User: The target is a flavodoxin-like domain-containing protein from a Patescibacteria bacterium.

Target sequence: MNIKIIYETQNGTTQYVAEVIQKQLRESGHEAILHSVKYDGMQPSLEGIDLVLFGGPTYDDGKLEKTLREFIDVYSPDLSRHKVAVFGLGNKTYPQFCVAADILEAWVKSKGGRLVVESLRVDGFPDHLEKISEYVQSLIKIS

Starting minibinder sequence: NDEEDDDIKDFSDEEMLALNFLQFQRLMNGDDWKKLSTKKIAKKVKKRFGKDVTEKQVKRALRYFKRRQ

A model of the two together, with the target as the first chain:
């Protein structure tokens, strides 16, 4: 599969999660590229992409990261022709756990996308990779 | 470990960047992070993320990271 991982990060944690996902997908023989909304632009091309991932962090106030929020306001792809998956970072200690994943899921559906696997919801700091590895295995199985 | 969770909750963005650099370094290069000085880590964090971090911030991230190895 040709896979694009579109993400934004506040403090590097979402970027680390995206890099783990990319590394594990590549180890399984897939082409996987990262796209930082901040550095690579707000209008990513999906030409030649089989699976697109969207990921982002939840702020402490339960809001989506500012740059990623701007991105979903201005980026208006037709996702009906792509396999889509979501990942988000949150903390179950807060009343609005992992709002980033909820917002991204709703936005994907509003663009005609169908989520092909259960979204990854990372609780706190990802000290252990088992949850990320399970998510990657679910992505591999769709091919 | 509640003590470690509270410590990371108090981390600044700069301390988190240093910690996430160490996580990435371990992911890609195994134990090579053990050979890096705090000064070299700060330089590599700036190269990777475009943000300055202090050696004090790197030392705090290293203490957390070492405990969780």
């Amino acid at each position: 599969m040709n896979i694009k991982i579109i993400y934004e990060t506040q403090n590097g944690t979402t970027q680390y999660v995206a890099e783990v996902i990319q590394k594990q997908l590549r180890e399984s023989g897939h082409e996987a590229i990262l796209h930082s909304v901040k550095y690579d632009g707000m209008q990513p091309s999906l030409e030649g992409i089989d699976l697109v991932l969207f990921g982002g962090p939840t702020y402490d106030d339960g809001k989506l990261e500012k740059t990623l929020r701007e991105f979903i306001d201005v980026y208006s792809p037709d996702l009906s022709r792509h396999k889509v998956a979501v990942f988000g970072l949150g903390n179950k200690t807060y009343p609005q756990f992992c709002v980033a994943a909820d917002i991204l899921e709703a936005w994907v559906k509003s663009k005609g996308g169908r989520l092909v696997v259960e979204s990854l919801r990372v609780d706190g700091f990802p000290d252990h990779l088992e949850k990320i590895s399970e998510y990657v295995q679910s992505l591999i199985k769709i091919s | 470990n509640d003590e470690e969770d509270d410590d990371i909750k108090d981390f600044s963005d700069e301390e988190m960047l240093a910690l996430n650099f160490l996580q990435f370094q371990r992911l890609m290069n195994g134990d090579d992070w053990k050979k890096l000085s705090t000064k070299k880590i700060a330089k590599k964090v700036k190269k990777r993320f475009g943000k300055d971090v202090t050696e004090k911030q790197v030392k705090r991230a290293l203490r957390y990271f070492k405990r969780r190895q």

All structures and outcomes here are computed predictions, untested by experiment.

The first step is Leu19Asn, in the binder's helix 1, where leucine rests against target Phe125. Is it worth synthesizing for tighter binding?

Model: No, it is predicted to bind far worse, with no reliable placement on the target. A polar amide probably makes a poor neighbour for the phenyl ring.

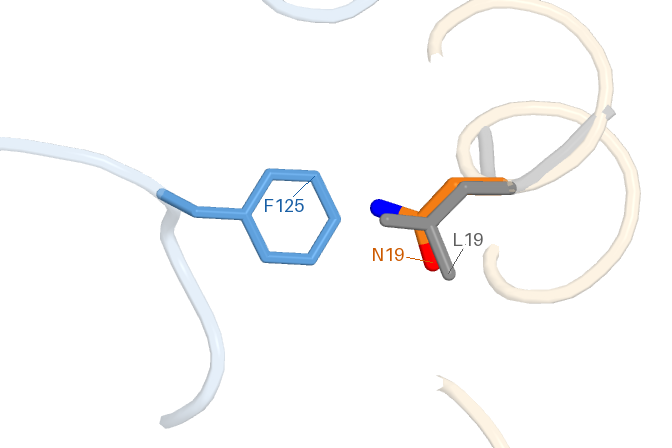
Leu19Asn overlaid on the earlier pose, with the old side chain gray, the new one orange and target Phe125 blue. Dashes in these pictures mark polar contacts in a single prediction; the discussion ignores those that don't recur across predictions.

User: How does Leu19Tyr, replacing that same contact with target Phe125, alter recognition?

Model: Predicted recognition worsens. Tyrosine only grazes target Asp127, and both it and binder Met16 lose the packing against Phe125. The ring may be too bulky here.

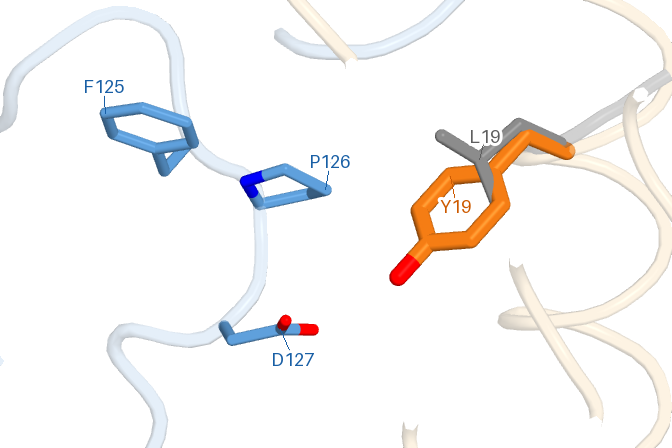
Leu19Tyr with target Phe125, Pro126 and Asp127.

User: Binder Phe49, in helix 3, lies against target Gly12. Does Phe49Tyr give the target a stronger partner?

Model: Yes, a stronger predicted partner, and it becomes the incumbent, the design that further substitutions build on. Tyrosine only brushes target Gly12, Gln15 and Tyr39, so the contacts do not readily explain the gain.

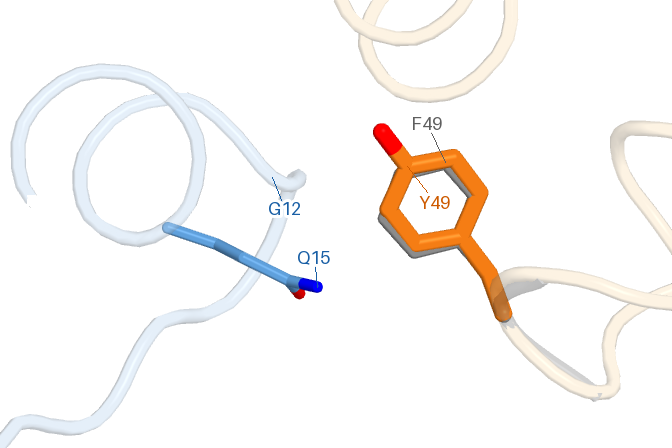
Phe49Tyr with target Gly12 and Gln15.

User: Is it correct that Leu19Thr, changing the leucine on target Phe125, outperforms the incumbent?

Model: No, it is predicted to underperform. Threonine still meets Phe125, but being shorter and partly polar, it probably covers the ring less well.

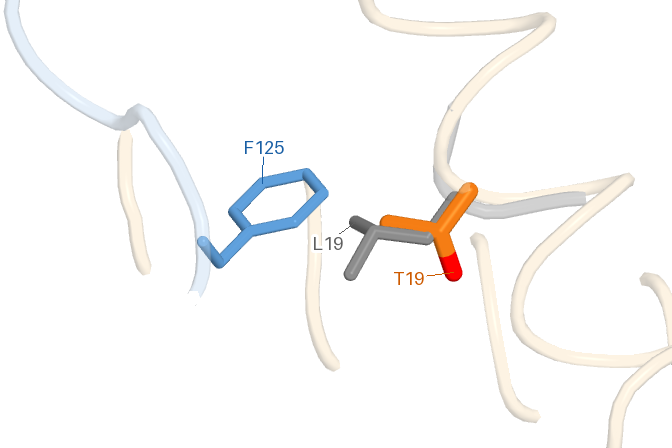
Leu19Thr with target Phe125.

User: Gln23, in binder helix 1, contacts target Tyr16 and Phe125 and hydrogen-bonds to the backbone of Pro126. What's the verdict on Gln23Ala?

Model: Favourable: predicted binding improves, and the substitution is kept. Alanine gives up the hydrogen bond yet touches both aromatic residues. Its methyl group may let the helix settle more comfortably against them.

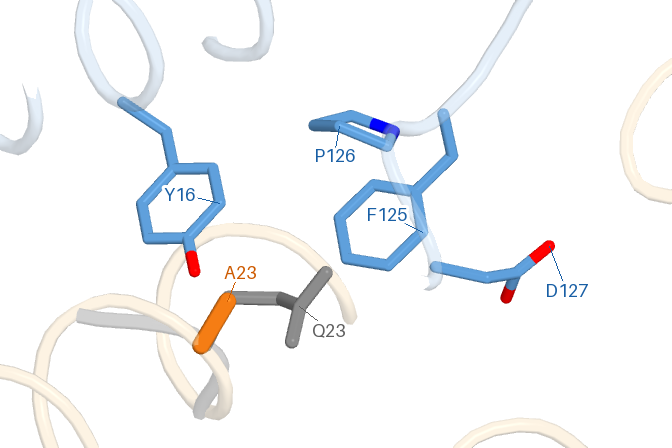
Gln23Ala with target Tyr16, Phe125, Pro126 and Asp127.

User: Tyr64, in binder helix 4, sits against target Phe125 and Asp127, hydrogen-bonding to the latter. Can I order Tyr64Ile without losing binding?

Model: No, binding is expected to drop sharply. Isoleucine makes no lasting target contact, and binder Glu4 ends up near the like-charged Asp127. The shorter side chain probably cannot span the gap that the ring fills.

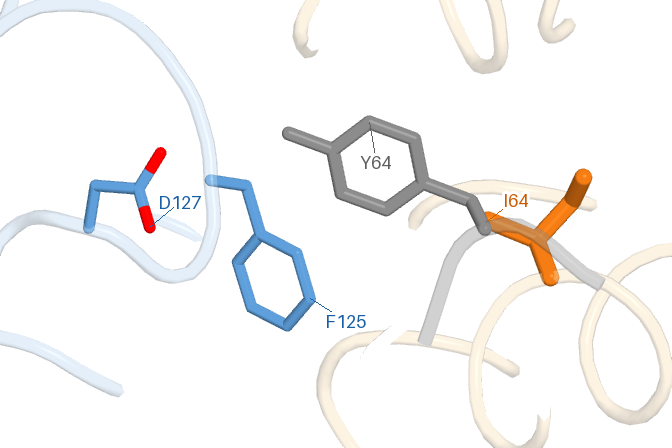
Tyr64Ile with target Phe125 and Asp127.

User: Binder Ala23 now nestles against target Tyr16 and Phe125. Is Ala23Ile worth making for tighter binding?

Model: No, predicted binding is much worse, and no dependable binding arrangement emerges. A larger, branched side chain likely crowds the two rings, even though it is nonpolar.

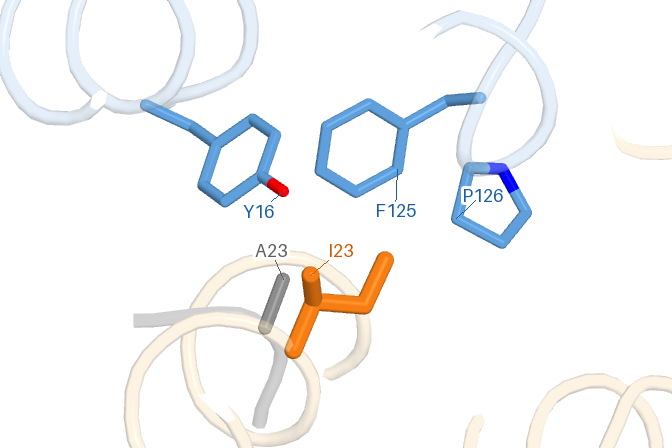
Ala23Ile with target Tyr16, Phe125 and Pro126.

User: Phe24, in binder helix 1, leans on target Glu19. How does Phe24His change recognition?

Model: Modelled recognition worsens. Histidine trades the packing for a hydrogen bond to Glu19. Because water competes for such bonds, this one may not repay the loss of nonpolar contact.

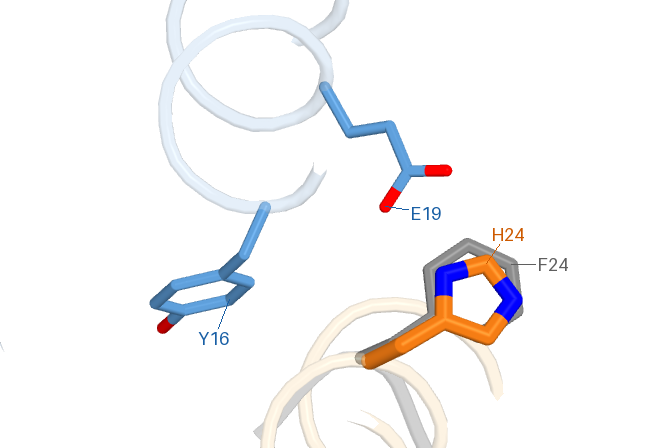
Phe24His with target Tyr16 and Glu19.

User: Met16, also in binder helix 1, touches target Asn11 and Phe125. Could you check whether Met16Leu makes a stronger partner than the incumbent?

Model: It makes a weaker one in the predictions. Leucine keeps Asn11 but loses Phe125, suggesting that methionine's length and flexibility let it bridge the two.

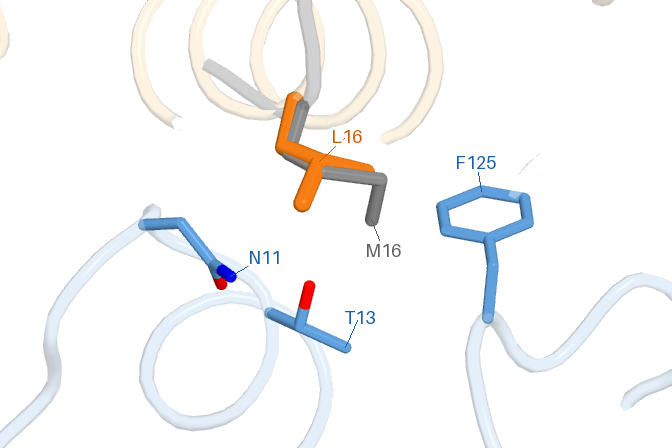
Met16Leu with target Asn11, Thr13 and Phe125.

User: Asp13, in binder helix 1, hydrogen-bonds to target Gln10 and touches Asn11, while Arg48, in binder helix 3, forms a salt bridge with target Glu19. Is it fair to say Asp13Glu/Arg48Glu outperforms the incumbent?

Model: No, it is predicted to underperform badly, and cannot be placed on the target with confidence. Repulsion between binder Glu48 and target Glu19 is a plausible cause, but this step does not separate the substitutions.

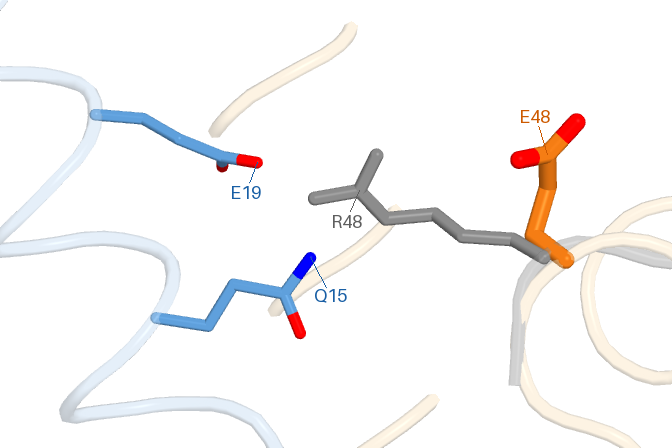
Arg48Glu overlaid on the earlier pose, with target Gln15 and Glu19.

User: Arg68, in binder helix 4, lies against target Asp127 and forms a salt bridge with it. What's the verdict on Arg68Tyr?

Model: Unfavourable, with weaker predicted binding. Tyrosine finds no stable contact. A flexible polar side chain probably suits this acidic loop residue better than a stiff ring.

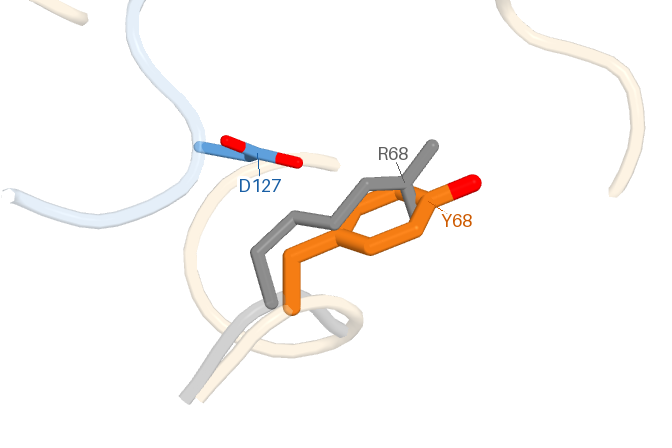
Arg68Tyr with target Asp127.

User: Leu19Val/Arg68Gln changes the binder's leucine on target Phe125 and its arginine on target Asp127. Can I order it without sacrificing binding?

Model: Yes, binding is expected to hold steady, though the incumbent stays. Valine preserves the nonpolar contact with Phe125, while glutamine just skims Asp127. The salt bridge seems dispensable in this pairing, although the two effects could offset each other.

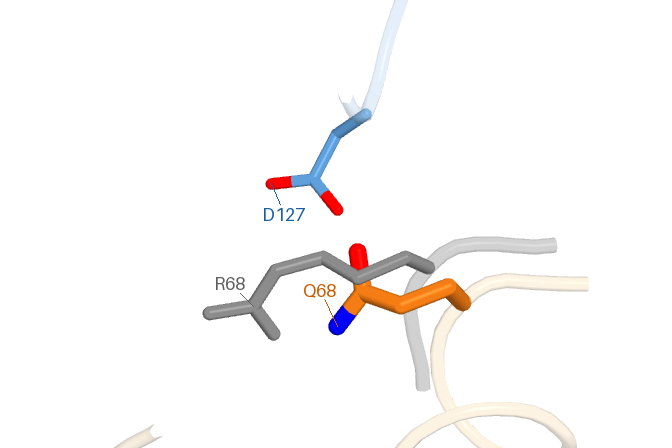
Arg68Gln with target Asp127.

User: Ile8, in a binder loop, touches target Phe125, and binder Ala23 touches both that ring and target Tyr16. Is Ile8Leu/Ala23Phe worth synthesizing?

Model: No, it is predicted to bind far worse. Both new residues keep those partners and binder Asp13 gains packing against target Gln10, but binder Asn20 comes away from Phe125. Bulk at position 23 may shift the helix, in keeping with Ala23Ile, though Ile8Leu could contribute.

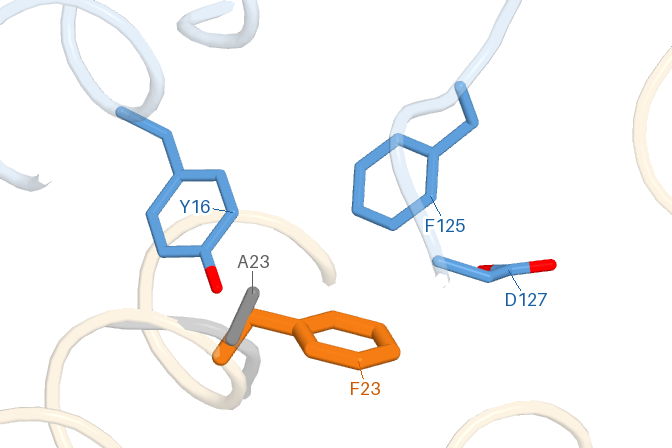
Ala23Phe with target Tyr16, Phe125 and Asp127.

User: Asn20, in binder helix 1, hydrogen-bonds to target Thr13 and the Asn11 backbone, and fits against Gly12, Thr13 and Phe125. How does Asn20Tyr alter recognition?

Model: Predicted recognition worsens greatly, leaving no trustworthy model of the complex. Tyrosine probably neither fits against this loop nor reproduces the small amide's hydrogen bonds.

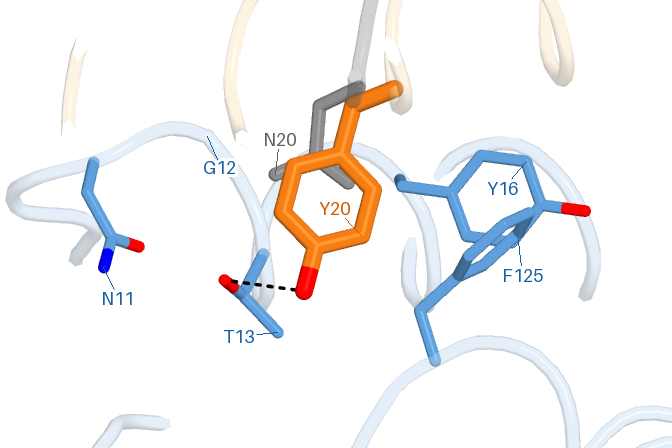
Asn20Tyr with target Asn11, Gly12, Thr13, Tyr16 and Phe125.

User: Does Tyr64Trp, replacing the binder tyrosine that touches target Phe125 and hydrogen-bonds to Asp127, give a stronger partner?

Model: No, an equivalent one by prediction, so tyrosine stays. Tryptophan contacts both residues without the hydrogen bond, which suggests that aromatic reach matters more than the hydroxyl.

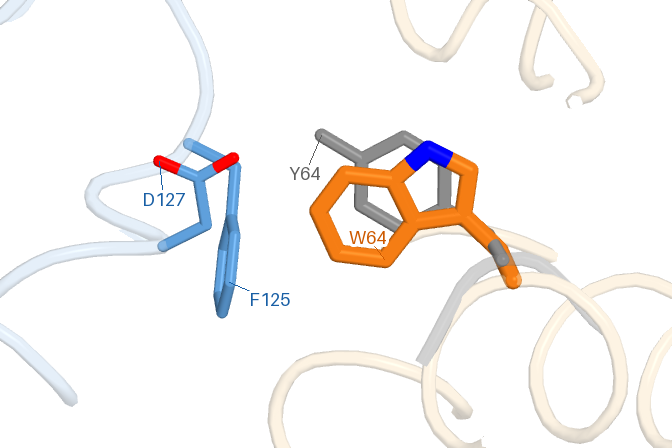
Tyr64Trp with target Phe125 and Asp127.

User: In binder helix 1, Leu19 meets target Phe125 and Arg26 grazes target Tyr16. Is it correct that Leu19Met/Arg26Tyr beats the incumbent?

Model: No, its computed performance is far poorer. Methionine still reaches Phe125, but tyrosine holds no target contact, and binder Asn20 loses its contact with Phe125. The helix may sit differently, and either substitution could be responsible.

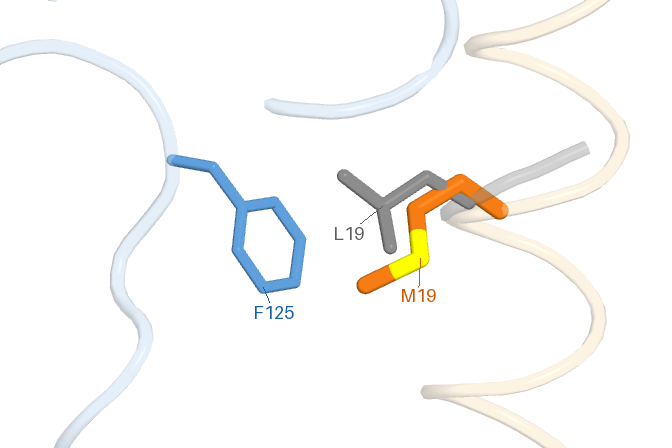
Leu19Met with target Phe125.

User: Lys9, in a binder loop, touches target Thr93, and Leu17, in binder helix 1, touches target Asn11. What's the verdict on Lys9Ser/Leu17Met?

Model: Favourable: modelled binding improves, and both substitutions join the incumbent. Serine makes no persistent contact, methionine stays on Asn11, and binder Tyr49 now settles against target Gly12. Closer seating on that loop may help, but neither substitution can be credited alone.

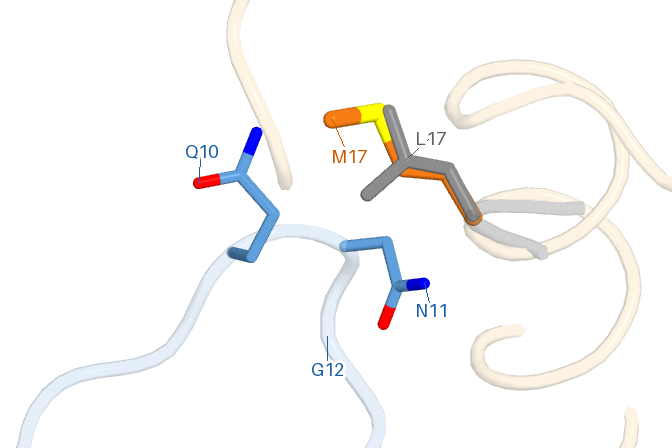
Leu17Met with target Gln10, Asn11 and Gly12.

User: Arg67, in binder helix 4, has no lasting contact with the target. Can I order Arg67Lys without worrying about binding?

Model: Yes, predicted binding holds steady, and the incumbent is unchanged. Lysine also stays clear of the target and keeps the positive charge, which probably explains the tolerance.

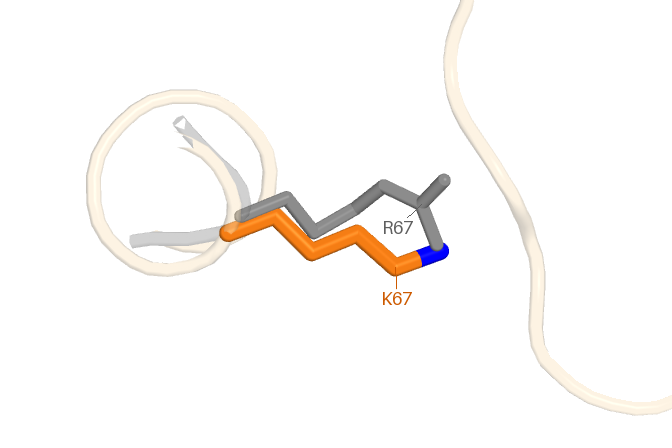
Arg67Lys, with no target residue near enough to draw.

User: Binder Arg48 pairs with target Glu19 in a salt bridge. Is Arg48Leu worth synthesizing for tighter binding?

Model: No, it is expected to bind much worse. Leucine loses the bridge and makes no consistent contact in its place. As a lone substitution, it points to the charge pair as an important anchor.

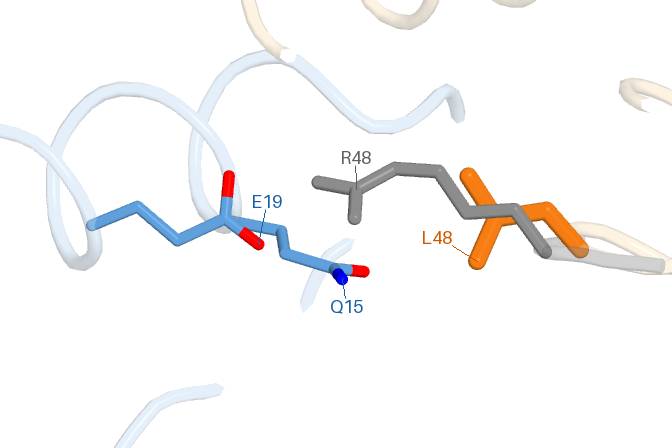
Arg48Leu with target Gln15 and Glu19.

User: Which design comes out best overall?

Model: The one carrying Lys9Ser/Leu17Met/Gln23Ala/Phe49Tyr. It is predicted to bind far better than the starting design, with a confidently modelled interface.

Final sequence: NDEEDDDISDFSDEEMMALNFLAFQRLMNGDDWKKLSTKKIAKKVKKRYGKDVTEKQVKRALRYFKRRQ

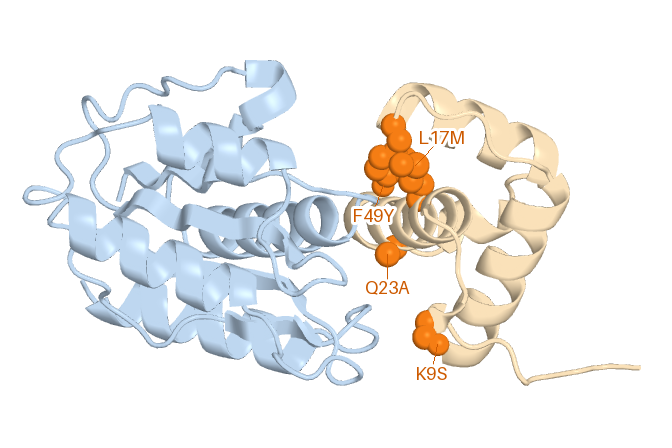
The final complex, with the target pale blue, the binder pale orange and side chains that differ from the start as orange spheres.

User: What does this target want from a binder?

Model: The predictions favour a close nonpolar fit around target Phe125, supplied by binder Ile8, Met16, Leu19, Ala23 and Tyr64. Position 16 prefers methionine to leucine, and 64 an aromatic ring, either tyrosine or tryptophan. Position 19 suits a compact aliphatic residue, leucine or perhaps valine, while 23 does best with a small alanine.

At the target loop from Gln10 to Thr13, they favour the hydrogen-bonding amide of binder Asn20, accompanied by Asp13, Met17 and Tyr49. Target Glu19 is best served by the positive charge of binder Arg48 and the ring of Phe24. Binder Leu27 and Met28 add packing along that same target helix, though neither is varied. Beside target Asp127, binder position 68 suits arginine or possibly glutamine.

The predictions argue against bulk at binder positions 20 and 23, polar or aromatic residues at 19, tyrosine at 68, and losing the ring at 64 or the positive charge at 48. They also discourage trading good packing for a hydrogen bond at 24.